User: The target is a DUF3293 domain-containing protein from Thioalkalivibrio.

Target sequence: MTVGPAPPRPDPALLAAYRAAEYVVPIGSRVCRLRIGQPVPESMQQWLAARGGAGWISACNPGSRPLTLLENLRRHQDLFRCLQAEGFDALVGYATDPAGQWPDETSLLVPDIALERLNRLALDFGQVAFLWLERAQPPRMWLADPGDPLPDPLAPPPSR

Starting minibinder sequence: SDEELLNKLLEAALKQAGIPDSMIDLMPINETVEVEVDGEKYKVTIVSEQNDDGSLTTTVTKEKLN

Predicted structure:
């Protein structure tokens, strides 16, 4: 079924940066370090076992354009309040560049959120992409889209 | 502008306190430091307090010295 042209793609260099990033979240007394396409640590696997999936989302730097630390702090707090108003829990983490080319980006790990709802929140906060976490799967990047979220075209197939 | 100044002061205060930007939203913070920006000295207070739902509320205030 062929319809009009596909929506514009994000800059490949930007997507490569997201894939190269490390996503860090404290869970209890442990620090979980996640990478797209790599197995999650056992502590994250245990955390996910009681949950219907989880989203990783940032409010910072909408459109991947840098904002000030103060502006990003306020946007982060707005996202947290939006999640709270909808009844979601969230854990605070951050995305970091192992090459040191960009500053850390504060993020939220949100259990039990539907993928469609996460996509809507990403759009509301002007985000290009977000991550999706499932038990027994590596973290996957998804592209925010006004229709349905788009999977990362370079993602490997899900493992069993 | 006052927002631009507050942001510069926040960045300078975190650097002086040795607090990475990524940690401001991860841990309770109660730091007061003196910094100098654009030739003026300020006392900057950063307070991050954890709410019952696990979120942090962060307040940044400044007081010009002299």
């Amino acid at each position: 079924m062929t319809v009009g042209p596909a929506p514009p793609r994000p800059d490949p260099a930007l997507l490569a940066a997201y894939r190269a990033a490390e996503y860090v979240v404290p869970i209890g007394s442990r620090v979980c370090r996640l990478r797209i396409g790599q197995p999650v640590p056992e502590s994250m696997q245990q955390w996910l076992a009681a949950r219907g999936g989880a989203g990783w989302i940032s409010a910072c730097n909408p459109g991947s354009r840098p904002l000030t630390l103060l502006e990003n702090l306020r946007r982060h707090q707005d996202l947290f309040r939006c999640l709270q108003a909808e009844g979601f829990d969230a854990l605070v983490g951050y995305a970091t560049d192992p090459a040191g080319q960009w500053p850390d980006e504060t993020s939220l790990l949100v259990p039990d959120i539907a993928l469609e709802r996460l996509n809507r929140l990403a759009l509301d906060f002007g985000q290009v992409a977000f991550l999706w976490l499932e038990r027994a799967q590596p973290p996957r990047m998804w592209l925010a889209d006004p229709g349905d979220p788009l999977p990362d075209p370079l993602a490997p197939p899900p493992s069993r | 502008s006052d927002e631009e100044l507050l942001n510069k002061l926040l960045e300078a205060a975190l650097k002086q306190a040795g607090i990475p930007d990524s940690m401001i939203d991860l841990m309770p913070i109660n730091e007061t430091v003196e910094v100098e920006v654009d030739g003026e000295k300020y006392k900057v207070t950063i307070v991050s307090e954890q709410n019952d739902d696990g979120s942090l509320t962060t307040t940044v205030t400044k007081e010009k010295l002299n």

Reply: All structures and binding outcomes here are computed predictions, not measurements.

User: The binder's L10, in helix 1, rests against target L69 and L70. With L to R at position 10, which way would binding move?

Reply: Downward, most likely. No reliable pose emerges, but a charged side chain probably suits those two leucines poorly.

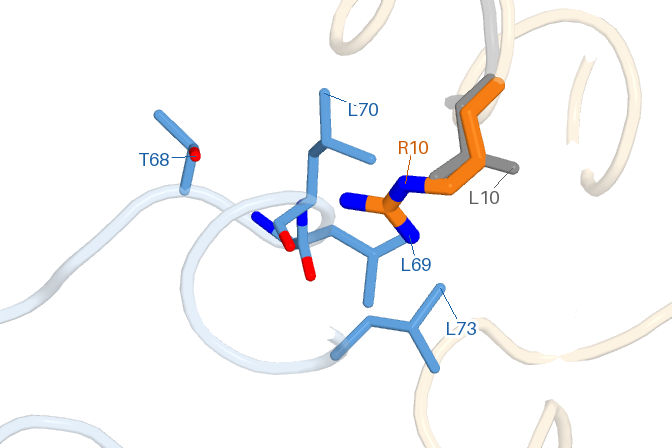
L to R at position 10, overlaid on the parent's pose, with the old side chain gray, the new one orange and target T68, L69, L70 and L73 blue. These views use one predicted model apiece and draw its polar contacts as dashes; a bond that most other predictions lack is treated as absent in the text.

User: Binder L14, in the same helix, grazes target L69. Would L to I at position 14 bind better or worse?

Reply: Worse than the parent, by prediction. The variant's placement is uncertain, and so faint a contact doesn't explain the loss.

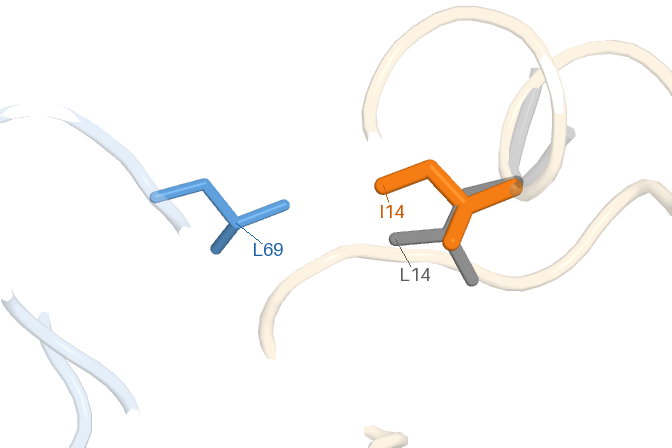
L to I at position 14, beside target L69.

User: The binder's loop residue D25 meets target H76 and hydrogen-bonds to T106. Is D to S at position 25 an upgrade?

Reply: Yes, a predicted upgrade, and it becomes the parent. Serine only brushes target L73, H76, V92 and T106, and binder D53 loses a hydrogen bond to target Q84. The gain may come from removing a charge beside hydrophobic residues.

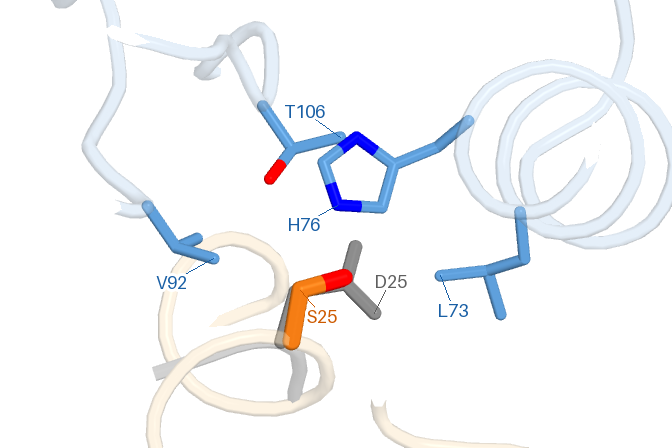
D to S at position 25, among target L73, H76, V92 and T106.

User: In the binder's helix, E3 forms a salt bridge with target R74, and E11 skims target L69. Would E to R at position 3 plus E to I at position 11 reinforce the interaction?

Reply: No, it is likely badly undermined, with no dependable pose. Arginine may repel target R74, though the two substitutions can't be judged separately.

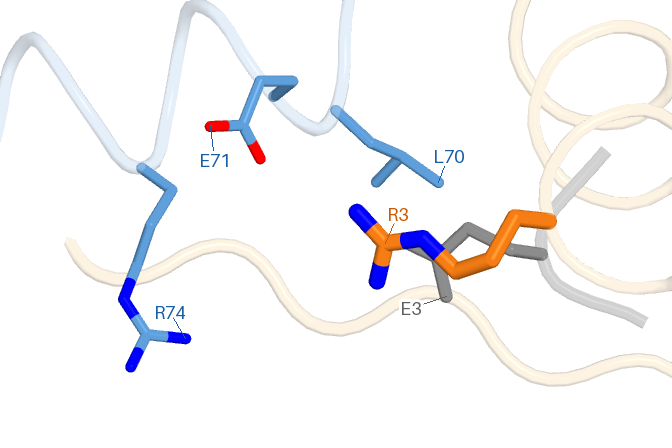
E to R at position 3, near target L70, E71 and R74.

User: In the binder's loop, D21 touches target L69, and L26 lies on target P26, V92 and Y94. Does D to T at position 21 with L to M at position 26 weaken the interaction?

Reply: No, the modelled interaction tightens, and both carry forward. Each keeps its partners, while binder S25 settles against target H76. Shedding a charge beside leucine may help, as may flexible methionine on a hydrophobic patch, but neither effect is isolated.

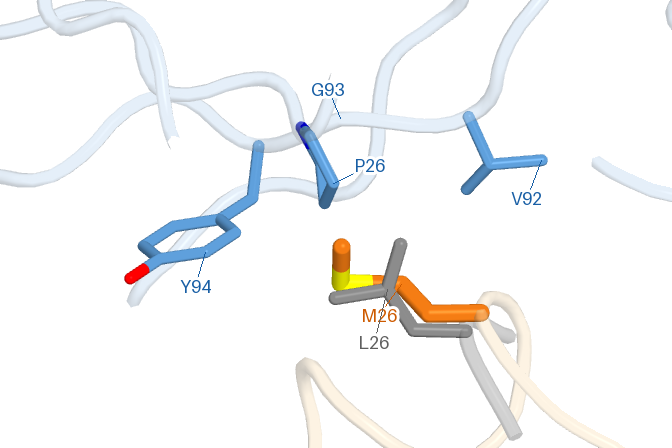
L to M at position 26, by target P26, V92 and Y94.

User: The binder's helical N7 contacts target T68 and L70 and hydrogen-bonds to the backbone of L69 and L70. Binder T58, in strand 3, has a backbone hydrogen bond with target Q77. How's binding affected by N to E at position 7 plus T to I at position 58?

Reply: Very negatively, the prediction says, and no trustworthy pose results. Disturbing asparagine's backbone bonds is a plausible cause, but this trial alone can't assign blame.

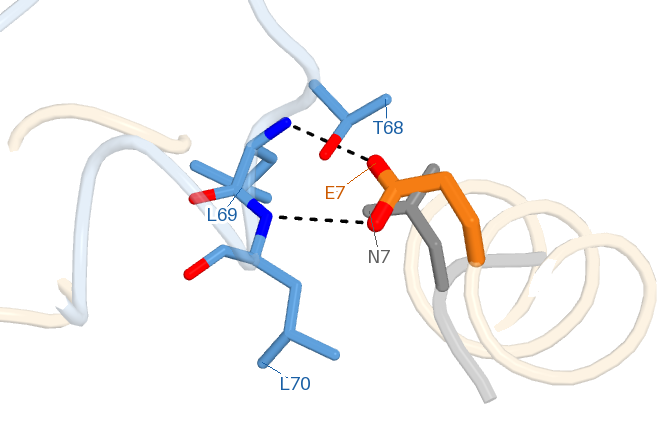
N to E at position 7, near target T68, L69 and L70.

User: Binder S25 leans on target H76. If the parent takes S to A at position 25 alongside that same N to E at position 7, where does binding go?

Reply: Sharply downward, most likely. Binder E7 keeps the backbone bonds but stops packing against target L70, and A25 touches target T106. The binder's strand gains contacts, while its E3 loses the salt bridge. Both trials containing E7 fare poorly, which casts suspicion on the glutamate.

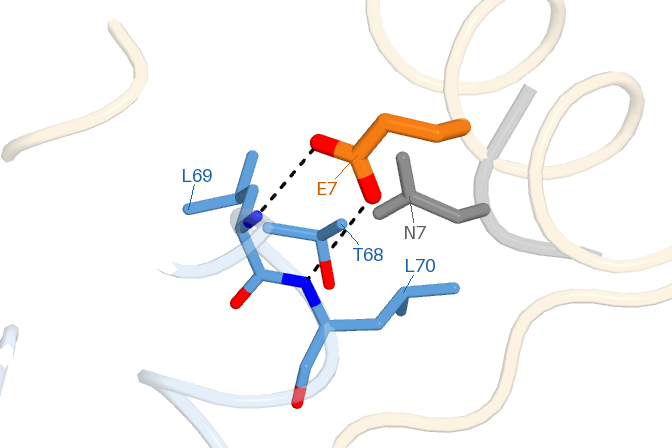
N to E at position 7, with target T68, L69 and L70.

User: Would S to E at position 25, again replacing the serine against target H76, bind better or worse?

Reply: Worse than the parent, as computed, although glutamate reaches target L73, H76 and T106. Serine outperforms both acids here, suggesting that this spot disfavors negative charge.

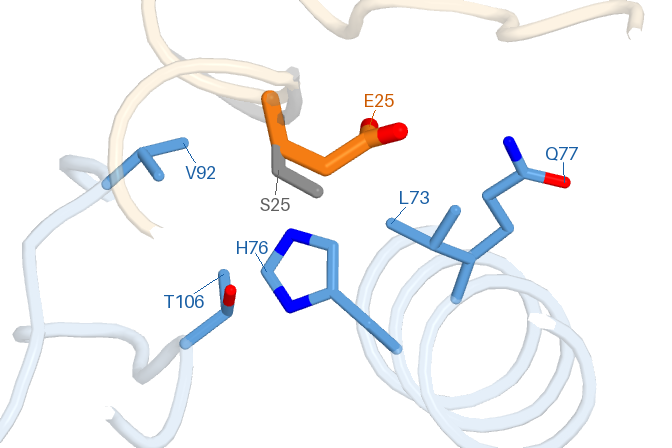
S to E at position 25, among target L73, H76 and T106.

User: Binder E3 pairs with target R74, and the strand's L56 lightly touches target Q77 and F80. Is E to D at position 3 with L to F at position 56 an upgrade?

Reply: No, it's a large predicted downgrade. Binder D3 keeps the salt bridge and F56 makes a backbone hydrogen bond with target Q77, so the contacts leave the drop unexplained.

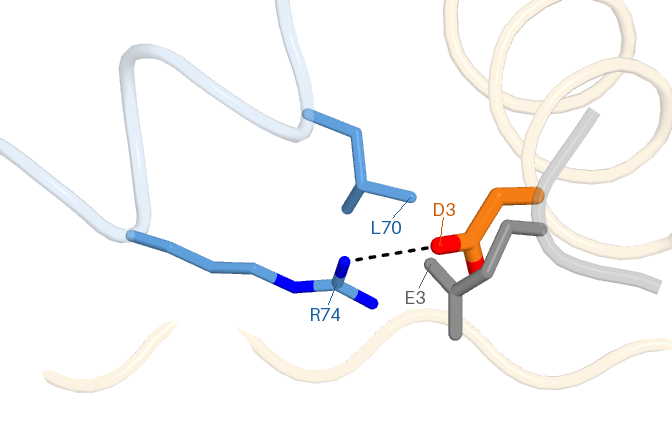
E to D at position 3, beside target L70 and R74.

User: Binder N7 holds the target backbone at L69 and L70, while binder L14 grazes L69. Would N to Y at position 7 plus L to K at position 14 reinforce the interaction?

Reply: No, it is likely severely undermined, and the pose is unresolved. Tyrosine may be too bulky for asparagine's place, though the lysine could also contribute.

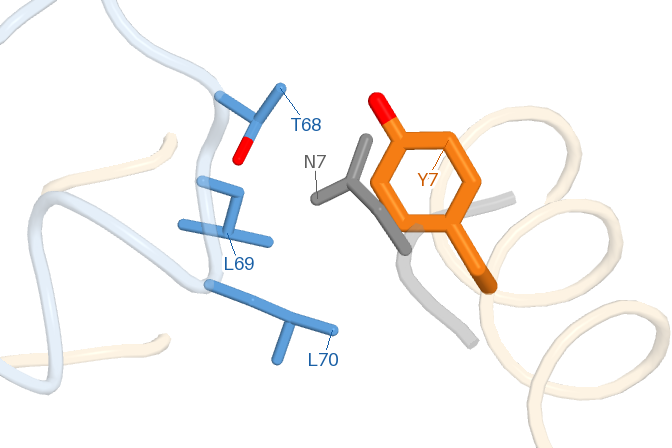
N to Y at position 7, near target T68, L69 and L70.

User: The binder's helical L6 sits against target L70. Does L to K at position 6 weaken the interaction?

Reply: No, predicted binding is essentially unaffected, and the parent stays. Lysine only skims target L70, and binder N7 and S25 lose some packing. New contacts with target L73, Q77 and T106 may compensate.

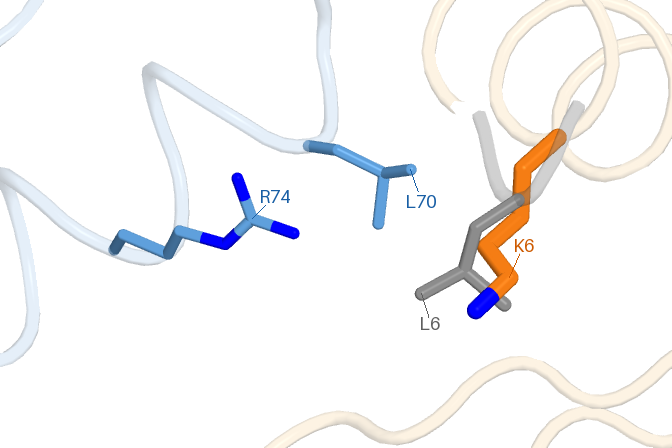
L to K at position 6, beside target L70 and R74.

User: How's binding affected by N to Q at position 7, lengthening the amide that bonds to the target's L69 and L70 backbone?

Reply: Very negatively in the prediction, with no convincing pose. Glutamine offers the same chemistry one carbon farther out, so asparagine's exact reach probably matters.

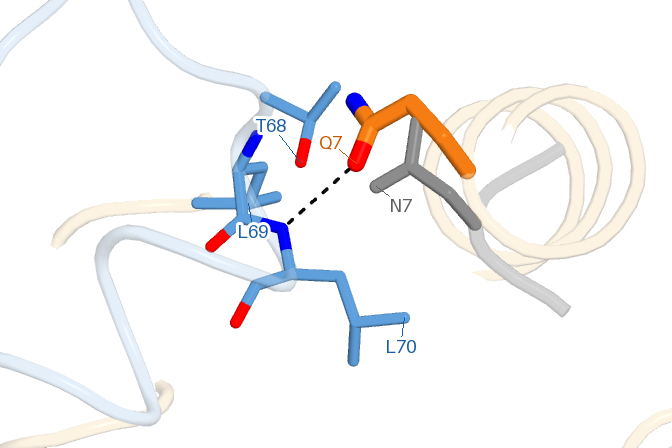
N to Q at position 7, by target T68, L69 and L70.

User: Binder T58 has its backbone bond to target Q77. With T to I at position 58 alone, which way would binding move?

Reply: Upward, most likely, making this the new parent. Isoleucine keeps that bond and adds packing against target L73, a plausible source of the gain. Binder S55 also reaches target R81, and S25 trades target H76 for a hydrogen bond to T106. This further implicates E7 in the earlier pairing.

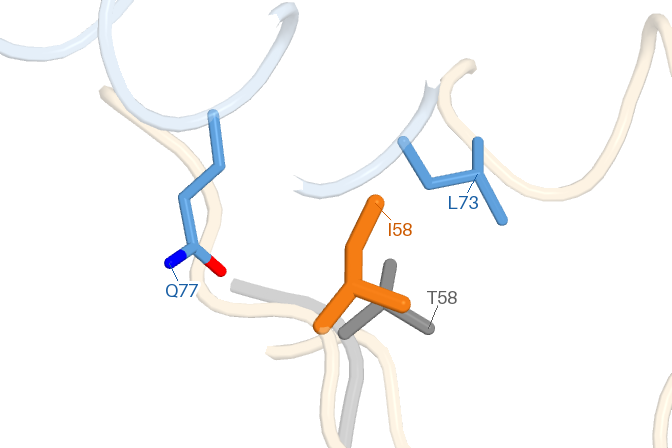
T to I at position 58, beside target L73 and Q77.

User: Would E to Q at position 3, at the salt bridge with target R74, bind better or worse?

Reply: Far worse than the parent, by prediction. Glutamine still hydrogen-bonds to target R74, but the charge pairing goes, as does binder S55's contact with target R81. The negative charge appears important.

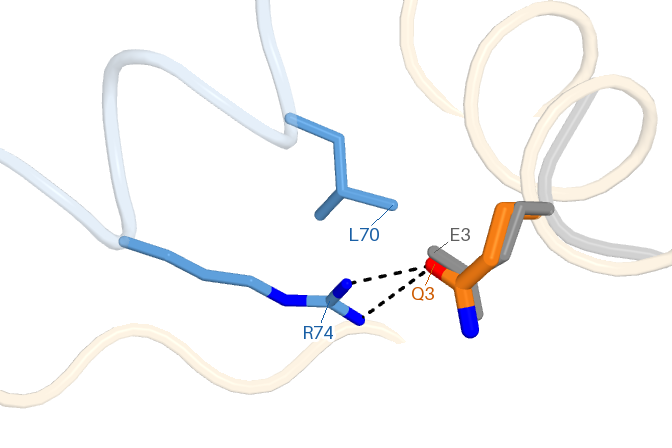
E to Q at position 3, near target L70 and R74.

User: Binder N7 bonds to the target backbone, and G54, in strand 3, brushes target F80 and Q84. Is N to T at position 7 with G to S at position 54 an upgrade?

Reply: No, a steep downgrade is expected. Binder T7 retains only target T68, S54 remains marginal, and binder D53 and S55 lose some packing. The missing backbone bonds are the likelier cause, though serine can't be cleared.

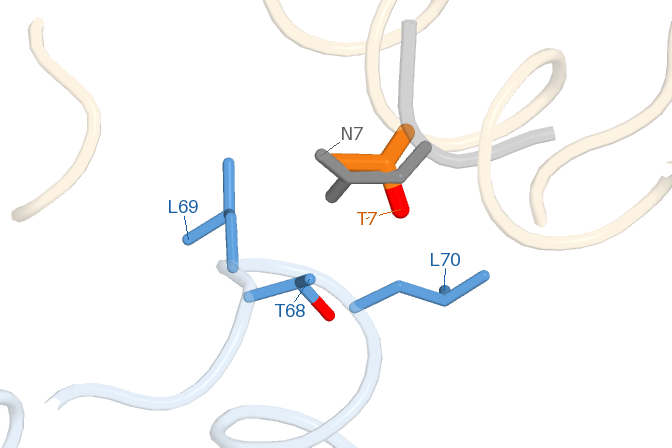
N to T at position 7, with target T68, L69 and L70.

User: Binder I58 presses on target L73 and has a backbone bond to Q77. Would I to L at position 58 reinforce the interaction?

Reply: No, it is likely greatly undermined. Leucine loses that bond and only grazes target L70 and L73, while contacts shift elsewhere. Isoleucine and threonine both branch at the beta carbon, which favors strands and may hold this one in place.

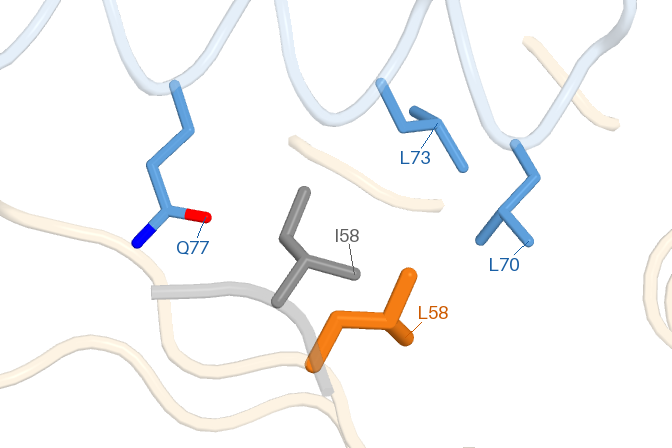
I to L at position 58, near target L70, L73 and Q77.

User: Which design is best overall?

Reply: The one combining D to T at position 21, D to S at position 25, L to M at position 26 and T to I at position 58. It has a confidently modelled interface and is predicted to bind far better than the start.

Final sequence: SDEELLNKLLEAALKQAGIPTSMISMMPINETVEVEVDGEKYKVTIVSEQNDDGSLTITVTKEKLN

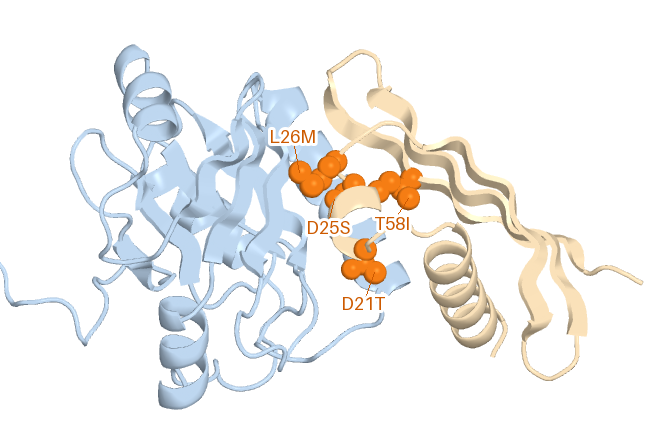
The final complex, with the target pale blue, the binder pale orange and the substituted side chains as orange spheres.

User: What does this target want from a binder?

Reply: The predictions favor a binder helix with E3 pairing with target R74, N7 bonding to the target backbone at L69 and L70, and L10 covering those leucines. Leucine is also preferred to isoleucine at position 14, while position 6 tolerates lysine.

In the binder's loop, they favor small, neutral S25 near target T106, and the combination of T21 on target L69 with M26 on target P26, V92 and Y94. The strand lies along target Q77, F80, R81 and Q84, and does best with hydrophobic, beta-branched I58 against target L73.

They argue against replacing the binder's N7, removing the negative charge at position 3, or placing arginine at 10, an acid at 25 or leucine at 58.